Our starting design is a 65-residue minibinder, with three helices and a short leading loop, set against a tRNA-uridine aminocarboxypropyltransferase from Aliiglaciecola.

Here is the target sequence: MPKRSICERCHYPQNVCVCDAIRPVNVPLKLIVLQHPSEVKHAKNTARLVPLCVKQCEIHVGESAKDFEHIVPTMEDAWLIYPSKTSQPLESTNKKECSPKRLIFIDATWKKAFKLYQLNPWLHTLPSWHFDQVPDNQYHIRKTTLTHSVSTLEAIAYALKLTTEMDSEPLLNVLHRMQSHRQRFTDKR

And here is the starting binder: SPHFGMLRTPKRVQKILREKHGYPGITDDEFWEVFMAYLMQEDDNPELMTDEEIAQELIPILRAR

Predicted starting complex, target first:
Amino acid sequence: MPKRSICERCHYPQNVCVCDAIRPVNVPLKLIVLQHPSEVKHAKNTARLVPLCVKQCEIHVGESAKDFEHIVPTMEDAWLIYPSKTSQPLESTNKKECSPKRLIFIDATWKKAFKLYQLNPWLHTLPSWHFDQVPDNQYHIRKTTLTHSVSTLEAIAYALKLTTEMDSEPLLNVLHRMQSHRQRFTDKR
Amino acid sequence: SPHFGMLRTPKRVQKILREKHGYPGITDDEFWEVFMAYLMQEDDNPELMTDEEIAQELIPILRAR
Repeated sequence: MPKRSICERCHYPQNVCVCDAIRPVNVPLKLIVLQHPSEVKHAKNTARLVPLCVKQCEIHVGESAKDFEHIVPTMEDAWLIYPSKTSQPLESTNKKECSPKRLIFIDATWKKAFKLYQLNPWLHTLPSWHFDQVPDNQYHIRKTTLTHSVSTLEAIAYALKLTTEMDSEPLLNVLHRMQSHRQRFTDKR
Repeated sequence: SPHFGMLRTPKRVQKILREKHGYPGITDDEFWEVFMAYLMQEDDNPELMTDEEIAQELIPILRAR
């Protein structure tokens, strides 16, 4: 298999580079992505796109509490975006009255995200939030046939819309560019 | 990486069980125990299932309790 030239910024092959769609945005909080190791090299992973647009985004790869022990002391004021028995709808927050300094997301399939959540008891002490709605204002064109199956990037963009005044369209634009490249190659077979 | 569905689906499945499948009194604690037991099984990809299909998979677990 011949080696393909990889873009040093976005880490996609040059023929599907997304760099010309990147528009950096500044957000007033940190985004913490706990990424399961199985997602790191997954071709369709969208979490890797977020740091290209948002410098306040950190991706931490791991599964067990030992993998994350170095970041836990900084997470005392974070909000976990993950459903739990005590979680509240993120849509119910008033961003003018209450704003977290950090949002934590789990980038994994459902069962791996649940196992990661169970293996990390420190996550259980954080305020947790779920979504009540599909983000139709940012995603009017359904990209998949499954309405409950949206990417990690789309979840982050929706959460930022609900918790900040930031414009999340730059994130969605980069996603669209990546998807347009994939559509081109998928249509070939 | 389907993420958004997990953020929403558990609450919607609980509602379906209460309204359509004869569990109007299922508590949040009971629901989460059953849903967690379902997630520990290795035989499904819930990311590819509807809310109703997931609810149907929980019924045998509920009955076994």

All the structures and binding effects that follow are inferred by computation, and none has been measured.

The binder's leading loop lays H3 against target I106 and T152, and F4 against target F131, P135 and Y158. Its first helix runs past target P83 and W110, its second covers target F114, and the loop after that reaches target K111. Each mutant is made from, and compared with, the best design so far, which we call the working design.

We begin with P to A at position 10, which is expected to help a great deal. The proline, in the first helix, rests on target P83, whereas the alanine has no lasting contact with the target. Elsewhere, binder H3 gains a contact with target Y82 and a backbone hydrogen bond to A108, while a few other contacts disappear. Proline cannot donate a backbone hydrogen bond, so the benefit plausibly comes from a better-formed helix. This becomes the working design.

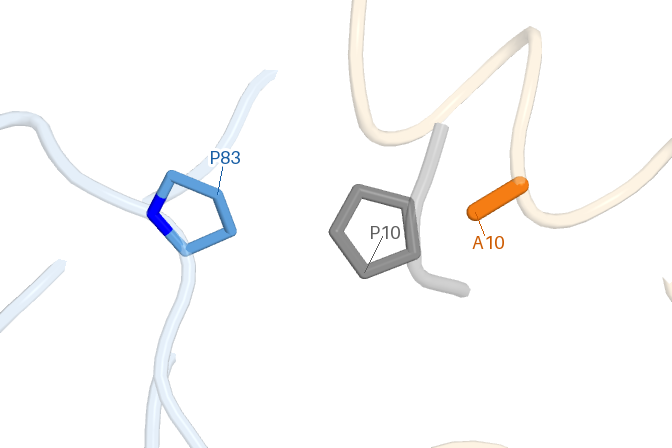
P to A at position 10 beside target P83, with the old side chain in gray, the new one in orange and the target in blue. These views use one predicted model apiece and draw its polar contacts as dashes; the text goes by what most predictions agree on, which may be fewer bonds.

Next, M to R at position 6 is computed to be strongly unfavorable. The methionine, in the first helix, lies against target W110. With arginine, the binder cannot be placed reliably, so there are no new contacts to read. A charged group is probably a poor fit for this nonpolar spot, and we keep the methionine.

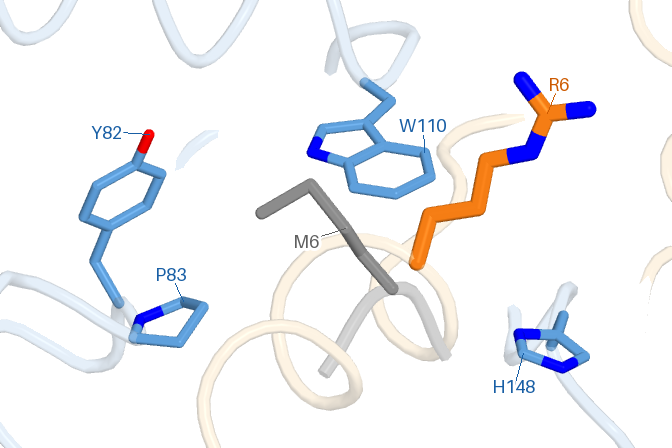
M to R at position 6, with target Y82, P83, W110 and H148.

Pairing Y to F at position 38 with L to R at position 48 is expected to make little difference. In the second helix, phenylalanine keeps the tyrosine's contact with target K111 and adds a hydrogen bond through its backbone. Loop residue 48 only grazes target L146 as leucine and has no settled partner as arginine. Neither mutation is kept.

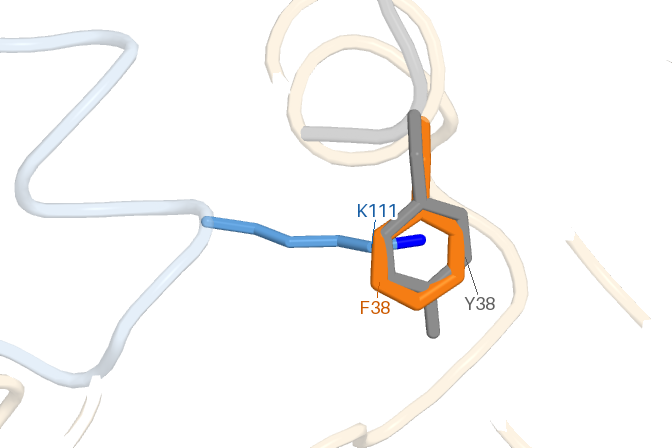
Y to F at position 38, with target K111.

Combining L to P at position 7 with F to I at position 35 is expected to hurt badly. Binder L7, in the first helix, touches target H130, and F35, in the second, touches target W110. The mutant has no dependable placement. Proline may disrupt its helix, and isoleucine may not fill the ring's space, but we cannot divide the blame. Both are dropped.

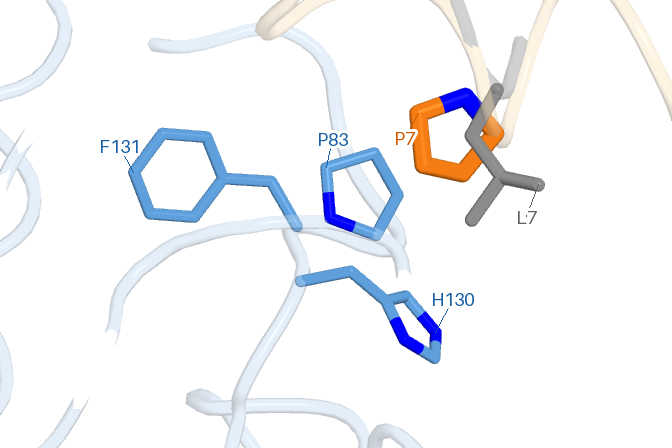
L to P at position 7, with target P83, H130 and F131.

In the leading loop, H to Y at position 3 is computed to be favorable. The histidine sits among target Y82, I106, W110 and A113. The tyrosine keeps a hydrogen bond to the backbone of target I106, adds one to that of I81, and nestles among I81, F105, I106, F131 and A155. Binder S1 also picks up hydrogen bonds to target A108, W110 and V150. A larger ring with a polar tip seems to suit this greasy pocket with its accessible backbone. We carry Y3 forward.

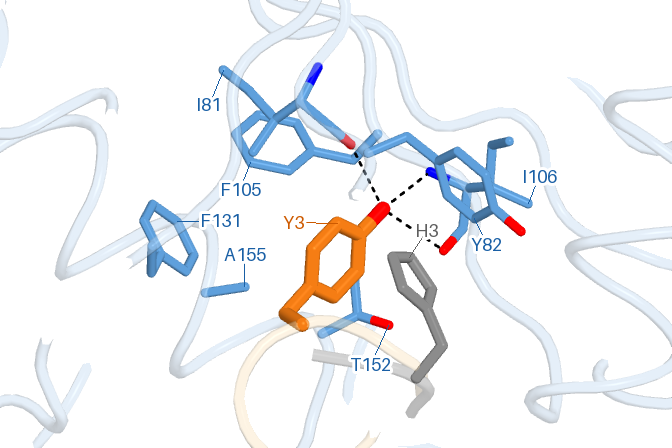
H to Y at position 3, with the old binder laid onto the new pose, among target I81, F105, I106, F131 and A155.

Next door, P to D at position 2 is computed to be very unfavorable. The proline fits against target Y82, P83 and A113. The aspartate leaves that patch for target S149, its backbone bonding to W110, and binder S1 loses its hydrogen bonds to target W110 and V150. A likely reading is that the nonpolar patch rejects a charge and the loop rearranges. The proline stays.

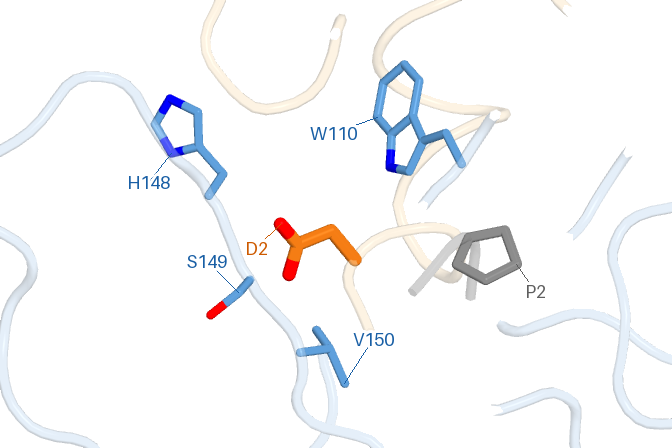
P to D at position 2, with the old binder laid onto the new pose, near target W110, H148, S149 and V150.

Changing M to I at position 6 is expected to hurt. Both side chains touch target P83 and W110, although binder P2 loses its contact with P83, and Y3 its hydrogen bond to target I81. Isoleucine branches close to the backbone, which may be awkward in this helix. The working design is unchanged.

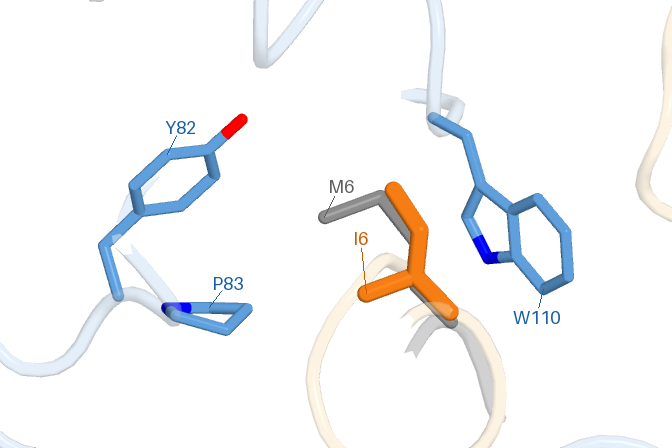
M to I at position 6, with target Y82, P83 and W110.

What about M to L at position 6? It is computed to be roughly neutral. Leucine also retains target P83 and W110, and binder Y3 again loses its bond to target I81, so that loss alone hardly explains the isoleucine result. The position seems to prefer a nonpolar chain that is unbranched at its first carbon. We stay with methionine.

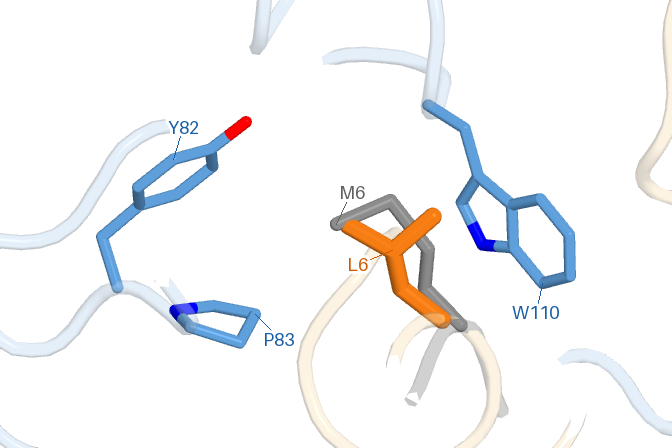
M to L at position 6, with target Y82, P83 and W110.

Together, A to M at position 10 and M to E at position 36 are expected to help. Residue 10 still has no stable target contact, and residue 36, in the second helix, still leans on target F114. The gains lie elsewhere: binder Y3 touches target T152, R8 bonds to the backbone of target D132, and D29 forms a salt bridge with target K85. These contacts do not reveal which mutation matters, and both enter the working design.

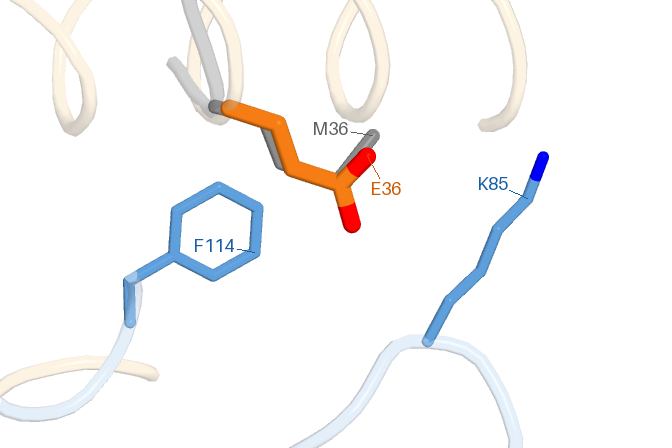
M to E at position 36, with target K85 and F114.

In the first helix, T to I at position 9 is expected neither to help nor to hurt. Either residue meets target W110, suggesting that the hydroxyl is dispensable. New salt bridges from binder E42 and D43 to target K115 and K111 bring no net advantage, and T9 remains.

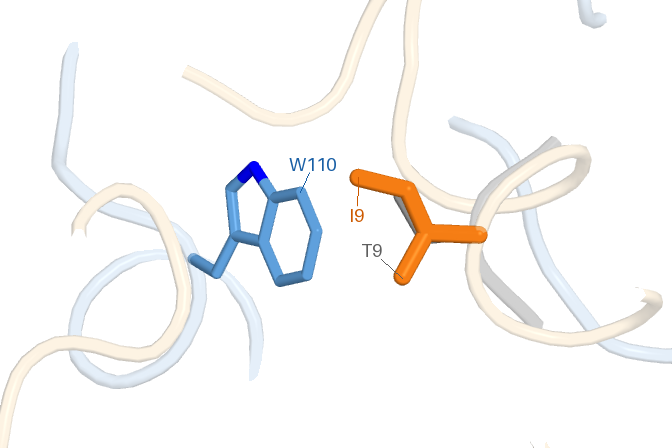
T to I at position 9, with target W110.

The mutant with G to V at position 5 is computed to be about as favorable as the working design. The loop glycine only brushes target W110, while valine rests on both W110 and K143. More contact does not always mean better predicted binding, and we keep the glycine.

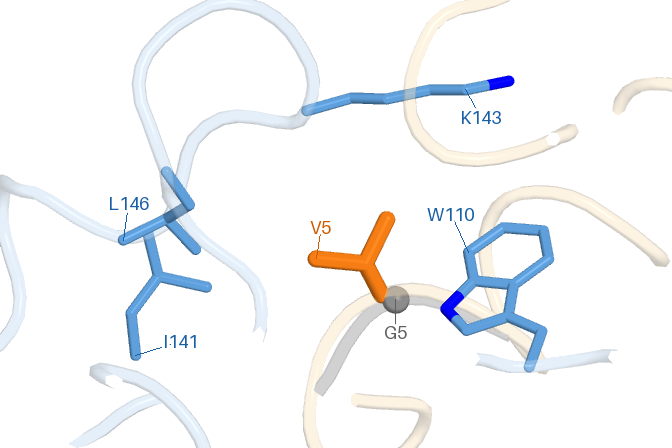
G to V at position 5, with target W110, I141, K143 and L146.

Little change is expected from E to Q at position 47. In the loop after the second helix, both residues lie against target T109 and W110 and hydrogen-bond to the W110 backbone. The negative charge appears unnecessary, and the mutation is not adopted.

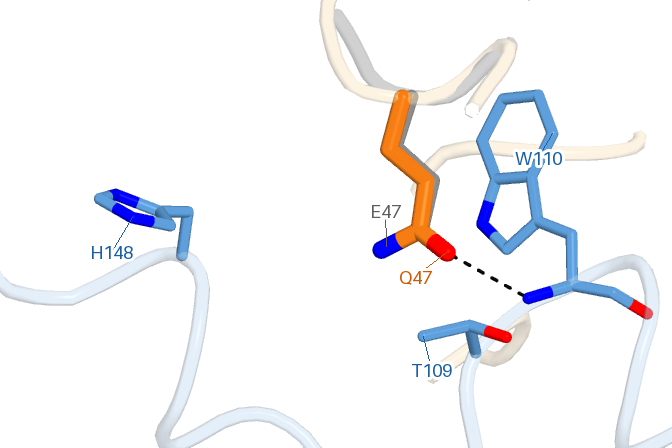
E to Q at position 47, with target T109, W110 and H148.

Back in the leading loop, P to V at position 2 is computed to be neutral. Valine holds the proline's contacts with target Y82, P83 and W110, though not A113. A compact nonpolar side chain seems sufficient, even without the ring. The working design retains proline.

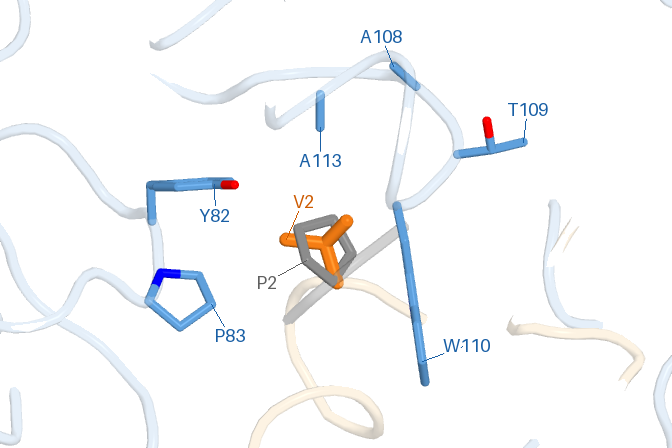
P to V at position 2, with target Y82, P83, W110 and A113.

With E to D at position 36, binding is expected to stay much the same. The shorter acid still reaches target F114, so the exact length seems to matter little. We keep the glutamate.

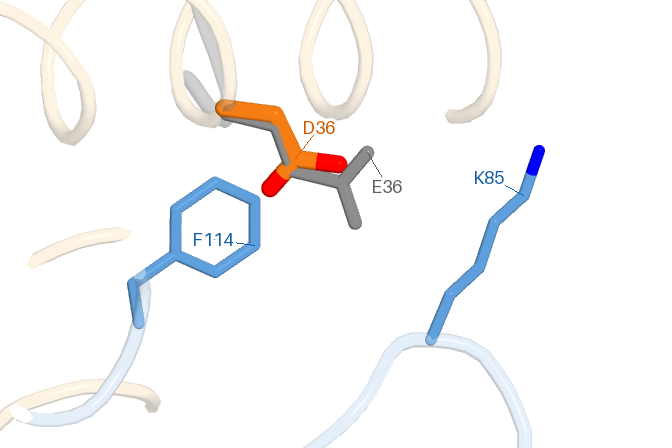
E to D at position 36, with target K85 and F114.

Making P to D at position 2 alongside Y to L at position 38 is expected to hurt severely. Residue 2 trades target Y82, P83 and A113 for T147, H148 and S151, while residue 38 loses its hold on target K111. The leucine's share is unknown, but the earlier aspartate mutant suggests that D2 could account for the damage. Neither is kept.

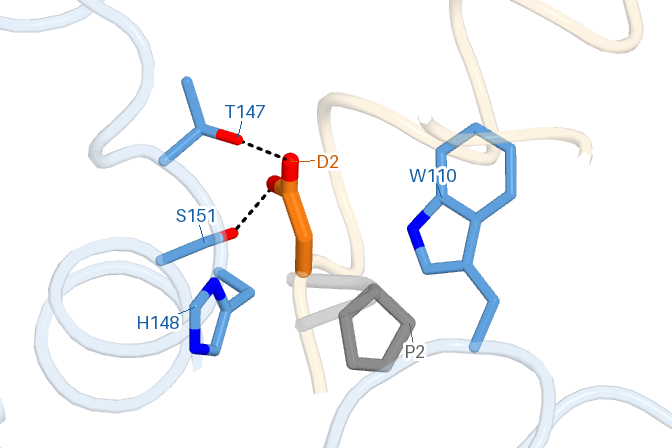
P to D at position 2, with the old binder laid onto the new pose, near target W110, T147, H148 and S151.

The best design overall therefore carries H to Y at position 3, P to M at position 10 and M to E at position 36. It is computed to be far more favorable than the start, with a confidently predicted interface.

Here is its sequence: SPYFGMLRTMKRVQKILREKHGYPGITDDEFWEVFEAYLMQEDDNPELMTDEEIAQELIPILRAR

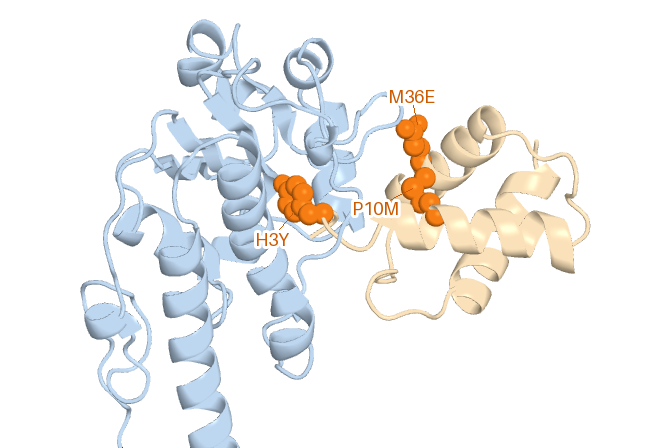
The whole final complex, with the target in pale blue, the binder in pale orange and the side chains that differ from the start as orange spheres.

So what does this target want from a binder? In the leading loop, the predictions favor a compact nonpolar residue at position 2, against target Y82 and P83, and tyrosine at position 3, in the pocket lined by target I81, F105 and F131. Binder F4 sits alongside, though it is never varied. In the first helix, they favor methionine or leucine at position 6, against target P83 and W110, and a helix-friendly residue at position 10.

Farther along, binder residues 36, 39 and 40 cover target F114, and the following loop holds target W110 and K111. Conservative mutations at positions 36 and 47 are tolerated, and extra salt bridges are no reliable route to better predicted binding. The predictions argue against aspartate at position 2, arginine or isoleucine at position 6, and proline at position 10 and possibly at position 7.